# Reading the Surface of an Archaeal Cas2

A charged aspartate stood out on the target's otherwise largely nonpolar face of strands. That target was the archaeal CRISPR-associated endoribonuclease Cas2, and the binder was a helical minibinder of 81 residues. All structures and binding outcomes here were computed predictions, not measurements.

Target sequence: MRRKYLVSYDITDQKRLGQIYKKMKGYGDALQYSVFICDLSDKEKIIMISELSHILNHSEDSVLIFDLGNSSSKYQDKIMSIGKVKKFEDRGAIII

Starting binder: NEEEEELVEIMMSFLLRMYRRNPNTAVAIIKAFERIDDEEVKKAAQELLSAIRKAKKSGSEKEVKKAMRKFVKVLLRVLSQ

Folding the sequences together gives this model.
Amino acid sequence: MRRKYLVSYDITDQKRLGQIYKKMKGYGDALQYSVFICDLSDKEKIIMISELSHILNHSEDSVLIFDLGNSSSKYQDKIMSIGKVKKFEDRGAIII
Amino acid sequence: NEEEEELVEIMMSFLLRMYRRNPNTAVAIIKAFERIDDEEVKKAAQELLSAIRKAKKSGSEKEVKKAMRKFVKVLLRVLSQ
């Protein structure tokens, strides 16, 4: 099942910023330089998080990922479910 | 509860940073959340967008921060249901 995600980031280093932007262009569409909408399967989401986590400086950078709900036509009901916050990694400001 | 308040502060910190860096980034994020299609989220989003527009003229972010906190709380409540 595919879900729609809002990904927004604040990267302090210019080199890492470019790397993150390039990766995000492979996953979704830019709404603004640091804001993306992505239609992802569960596998693609896991891979994306792993790749971003590898690039981030976890003490300086921040990424928020919001689950906007099922990917479908513009008439779909979109309910973002974040549930309890759980860290995927011990080192970063990732995940809602 | 304590976990919910911590999440509110994390979201506030992130959104304020994005807003201060470039208000257009914050606007894009806020508009994306209107896609949830929930009337309370839409109302809070519009109030925050209005505050941002007014802050461009006044130069004060006081009302932006107030509306942003309300928006974050509404958003988290809707998402947790």

Swaps were always made in the binder, and each variant was built on and compared with the current lead, the best design so far.

## 1. Position 14

The first variant had histidine in place of Phe14, which lay in helix 1 against the target's Ser8, Tyr9, Ser62 and Leu64. According to the prediction, it bound better and became the lead. His14 kept most of that packing and hydrogen-bonded to Ser8, so a polar ring probably suited this partly polar patch.

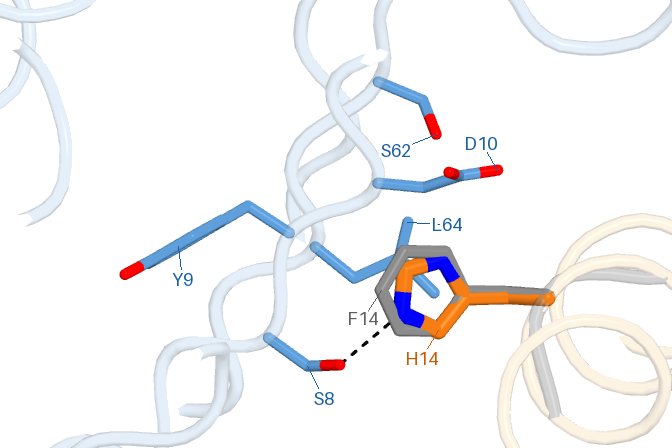
Histidine in place of Phe14 near Ser8, Tyr9 and Leu64, with the old side chain gray, the new one orange and target residues blue. The close-ups each come from a single predicted structure, whose polar contacts are dashed; the description keeps to bonds found in a majority of the models.

## 2. Position 33

Next came asparagine in place of Phe33, a helix 2 residue resting on the target's Leu6, Phe66 and Leu68. The target was predicted to find this a far looser partner, and it was dropped. No reliable bound arrangement emerged; a small amide presumably could not cover that hydrophobic cluster.

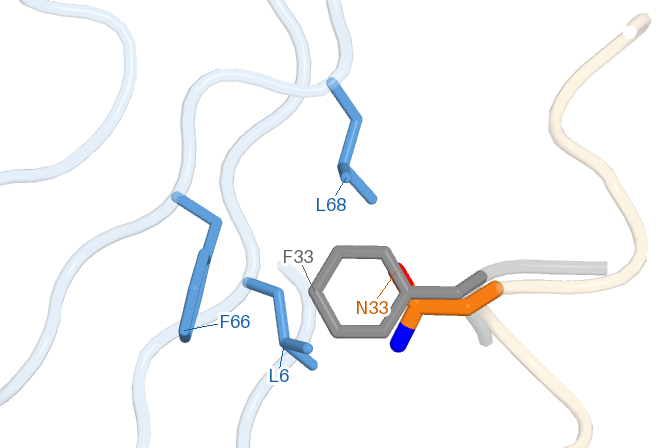
Asparagine in place of Phe33, with target Leu6, Phe66 and Leu68.

## 3. Positions 14, 17 and 28

This variant combined leucine in place of His14, tryptophan in place of Arg17 and phenylalanine in place of Ala28. His14 had hydrogen-bonded to target Ser8, Arg17 had paired with Asp10 and Ser62, and Ala28 had grazed Leu31 and Gln32. The modelled hold loosened greatly, and the swaps were discarded. The binder's placement became uncertain, perhaps from lost polar bonds or added bulk.

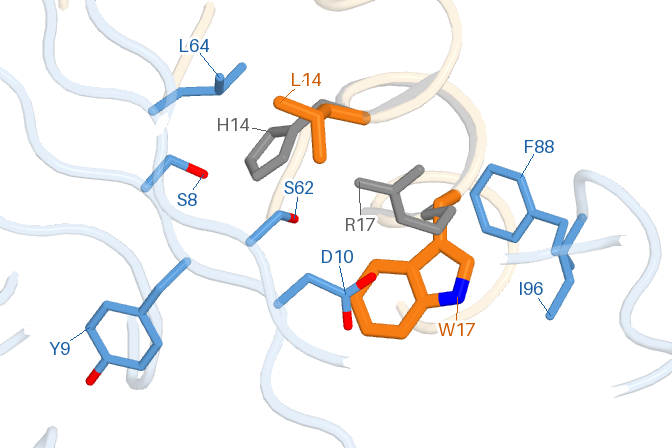
Leucine in place of His14 and tryptophan in place of Arg17, near target Ser8, Asp10 and Ser62.

## 4. Positions 16, 20 and 81

The swaps were methionine in place of Leu16, leucine in place of Arg20 and tyrosine in place of Gln81. Only the terminal Gln81 had reached the target, brushing Ser72. Together they appeared to leave predicted binding about the same, so the lead stood. Tyr81 merely brushed target Ser71, and the others stayed clear.

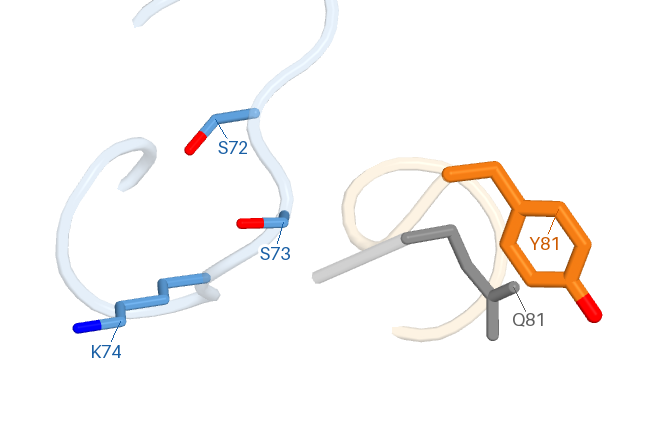
Tyrosine in place of Gln81, near target Ser72, Ser73 and Lys74.

## 5. Positions 7, 9 and 11

Helix 1 received methionine in place of Leu7, arginine in place of Glu9 and isoleucine in place of Met11. Of these, only Met11 had a steady partner, target Phe66. The prediction had this variant binding better, and it took the lead. The binder shifted, but Ile11 still met Phe66 and the others remained unengaged, so the contacts did not explain the gain.

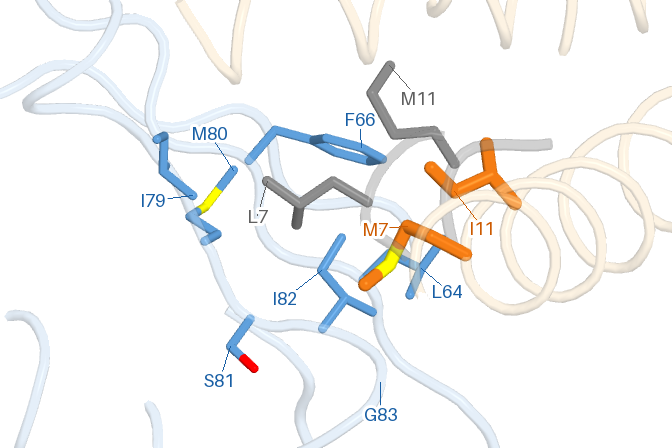
Isoleucine in place of Met11 and methionine in place of Leu7, near target Leu64, Phe66 and Ile79.

## 6. Positions 22 and 78

This variant carried glutamine in place of Asn22, a loop residue skimming target Gln32, and methionine in place of Val78, unengaged in helix 4. The target was expected to find it a looser partner, and it was set aside. Met78 reached target Tyr75 and Gln22 skimmed Asp10 and Ser34, but the binder moved, losing packing on Asp10, Leu6 and Ile37. Those losses may have outweighed the new contact.

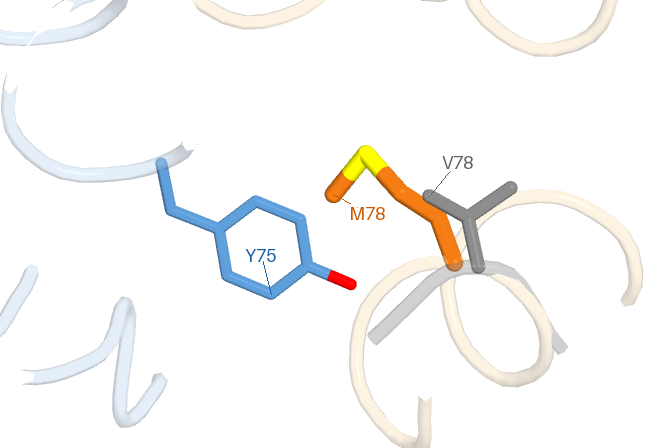
Methionine in place of Val78, with target Tyr75.

## 7. Positions 14, 21 and 78

Here the binder had asparagine in place of His14, tyrosine in place of Arg21 and tyrosine in place of Val78. His14 had bonded to target Ser8 and Arg21 to Asp10, while Val78 lacked a steady partner. The computed hold loosened sharply, leaving the lead unchanged. No dependable complex formed; losing the histidine ring and a salt bridge was a plausible cause, though no swap was isolated.

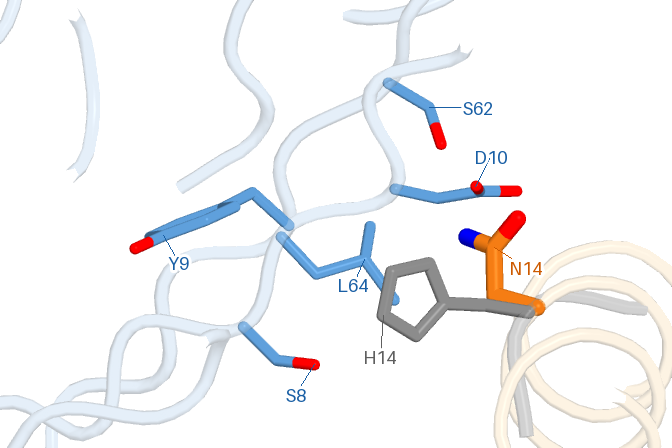
Asparagine in place of His14, near target Ser8, Tyr9 and Leu64.

## 8. Position 79

The single swap was methionine in place of Leu79, which only grazed target Asp67 from helix 4. It appeared to improve modelled binding and was kept. The binder resettled with Met79 against target Phe66, which the longer, flexible side chain probably reached more easily.

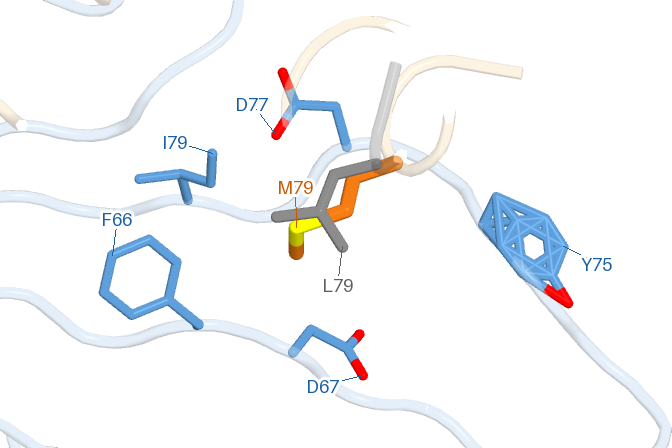
Methionine in place of Leu79, near target Phe66, Asp67 and Ile79.

## 9. Positions 3, 10 and 80

This variant had isoleucine in place of Glu3, valine in place of Ile10 and aspartate in place of Ser80. Only Ile10 had engaged the target, at Val85. According to the prediction, it bound worse and was dropped. None of the new residues made steady contact, although binder Thr25 gained target Gln32. Valine may have been too short.

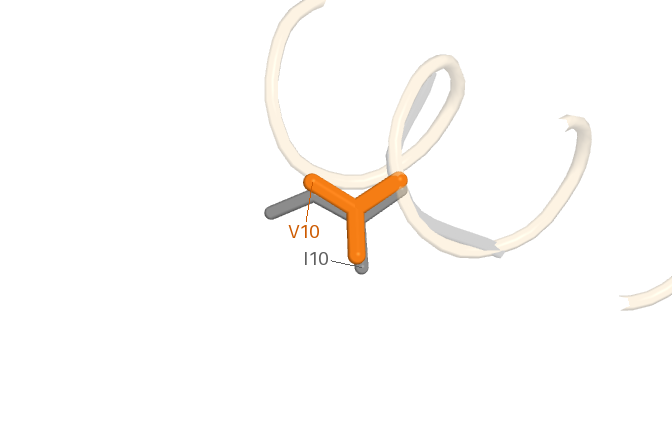
Valine in place of the binder's Ile10.

## 10. Positions 35 and 80

Next were leucine in place of Arg35 and asparagine in place of the unengaged Ser80. Arg35, in helix 2, had leaned on target Ile37 close to the positive Lys4. The target was predicted to find this a tighter partner, making it the lead. Leu35 settled on target Leu68, while Asn80 stayed free. Trading charge repulsion for hydrophobic packing was the likeliest explanation.

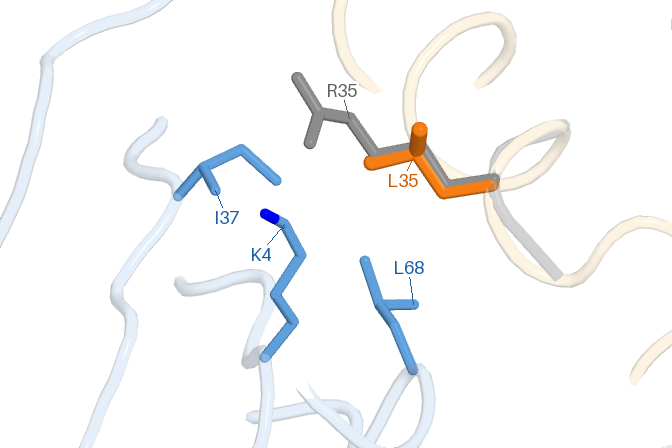
Leucine in place of Arg35, with target Lys4, Ile37 and Leu68.

## 11. Positions 21, 36 and 45

The swaps were lysine in place of Arg21, leucine in place of Ile36 and glycine in place of Ala45. Arg21 had paired with target Asp10 and Ile36 had touched Leu68; Ala45, in helix 3, had no steady partner. The predicted hold tightened, and all were carried forward. Both contacts survived, and binder Asn80 hydrogen-bonded to the backbone of target Tyr75, but no one swap could be credited.

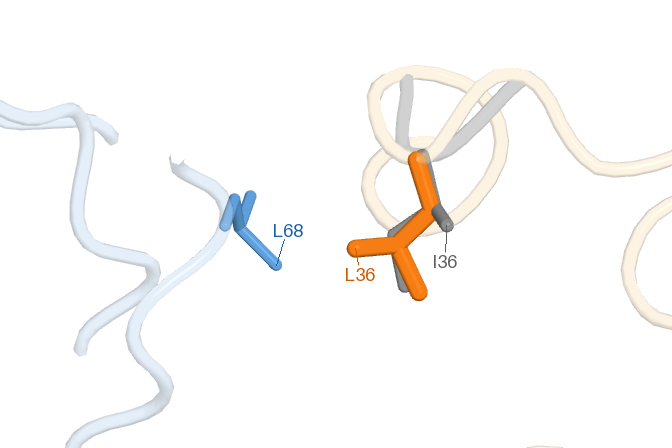
Leucine in place of Ile36, with target Leu68.

## 12. Position 10

This variant had serine in place of Ile10, which by then rested on target Val85 and Phe88. The swap appeared to impair computed binding and was rejected. Ser10 only skimmed target Lys86 and Ile95, and binder Ile11 lost Phe66, though His14 gained a bond to Ser62. As with valine, a smaller side chain seemed unable to fill the space.

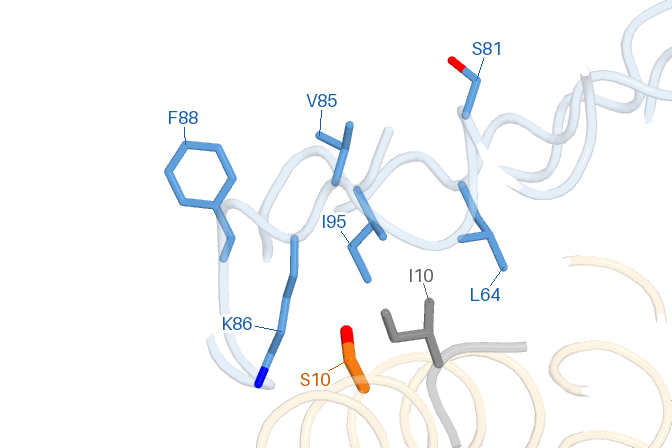
Serine in place of Ile10, near target Val85, Lys86 and Phe88.

## 13. Position 24

Helix 2 received aspartate in place of Asn24, which lightly touched target Gln32. In the prediction, this variant bound much like the lead, which stayed. Asp24 remained just as peripheral. Binder Ile10 lost target Val85, suggesting that this contact alone was not decisive.

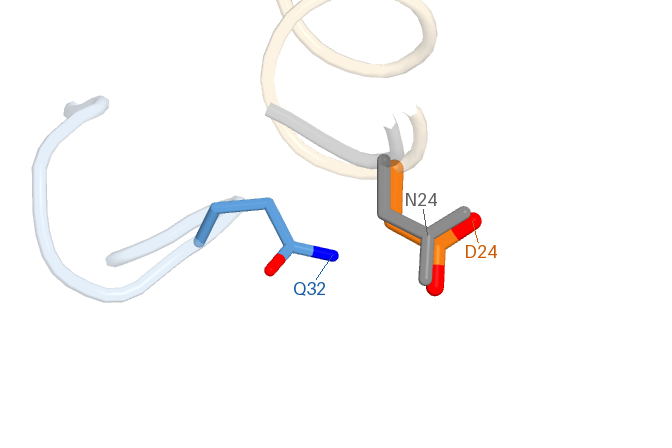
Aspartate in place of Asn24, with target Gln32.

## 14. Positions 2, 24 and 79

This variant combined tyrosine in place of Glu2, leucine in place of Asn24 and phenylalanine in place of Met79. Glu2 had been free, Asn24 had skimmed target Gln32, and Met79 had lain against Phe66, Lys78 and Ile79. The target was expected to find it an essentially unchanged partner, so it was not kept. Phe79 added target Tyr75, but binder Asn80 lost its hydrogen bond there, possibly an even trade.

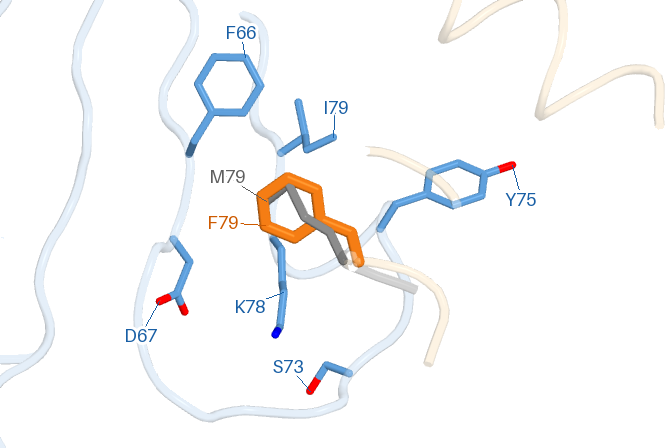
Phenylalanine in place of Met79, near target Phe66, Tyr75, Lys78 and Ile79.

## 15. Positions 18, 35 and 54

The binder received leucine in place of Met18, methionine in place of Leu35 and glutamate in place of the unengaged Lys54. Met18 had covered target Tyr9 and Asp10, and Leu35 had touched Leu68. The modelled hold stayed about level, and the lead stood. Leu18 lost Tyr9 while Met35 added Lys4; His14 gained a bond to target Ser62 while Asn80 lost its own to Tyr75. These changes perhaps cancelled.

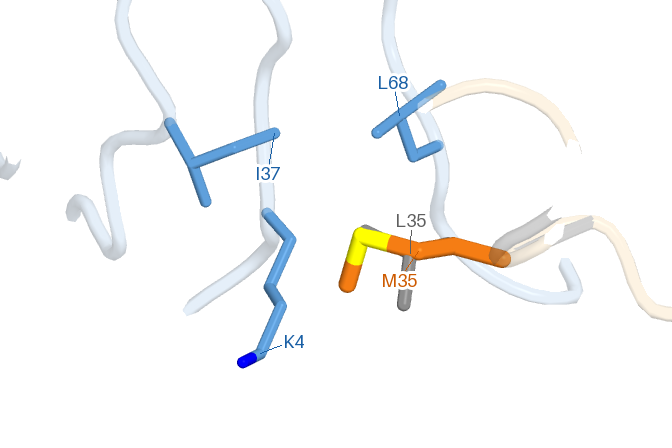
Methionine in place of Leu35, with target Lys4, Ile37 and Leu68.

## 16. Positions 6, 13 and 25

The swaps were aspartate in place of Glu6, glycine in place of Ser13 and serine in place of Thr25. Glu6 had touched target Phe88 and Thr25 had touched Gln32, while Ser13 had no steady partner. Together they appeared to improve predicted binding and were kept. Asp6 formed a salt bridge with target Lys87, and binder Arg9, Ile10 and Met12 gained contacts with Lys87 or Phe88. Ser25 barely reached Gln32, and Arg17 lost its bond to target Ser62. Glycine may have made room for the target's loop, though it was never tested alone.

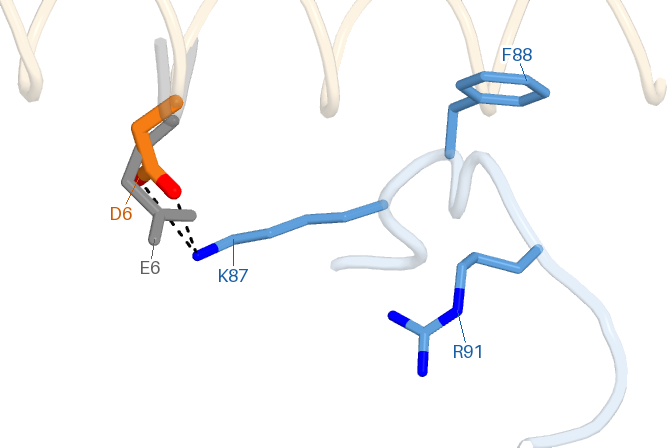
Aspartate in place of Glu6, near target Lys87, Phe88 and Arg91.

## What the predictions favored

Variant 16 was the best overall, predicted to bind far better than the starting design, with a confidently modelled interface.

Final binder: NEEEEDMVRIIMGHLLRMYRKNPNSAVAIIKAFELLDDEEVKKAGQELLSAIRKAKKSGSEKEVKKAMRKFVKVLLRVMNQ

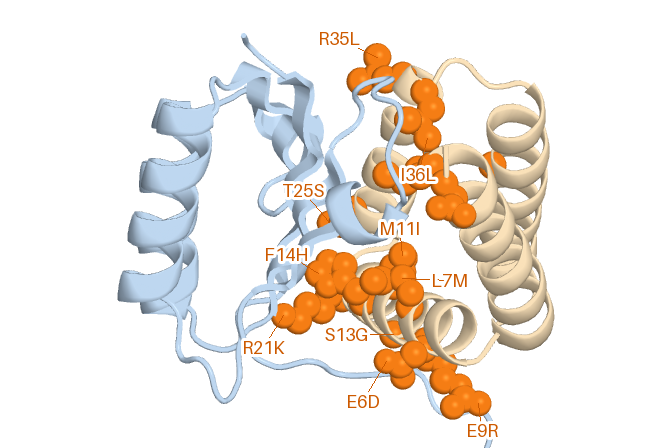
The final complex, with the target pale blue, the binder pale orange and side chains that differ from the start as orange spheres.

The predictions favored hydrophobic cover for the target's Leu6, Phe66 and Leu68, supplied by binder Phe33, Ile11, Leu35, Leu36 and Met79. At the polar patch, they favored His14 against target Ser8, with positive side chains at binder positions 17 and 21 beside Asp10. Along the target's loop from Val85 to Phe88, the best design offered a bulky nonpolar Ile10 and an acidic Asp6.

The changes to avoid were a small polar residue at binder position 33, a smaller side chain at 10 and, more tentatively, a positive charge at 35 near target Lys4. Replacing His14 together with a partner of Asp10 was strongly disfavored in both combinations tried.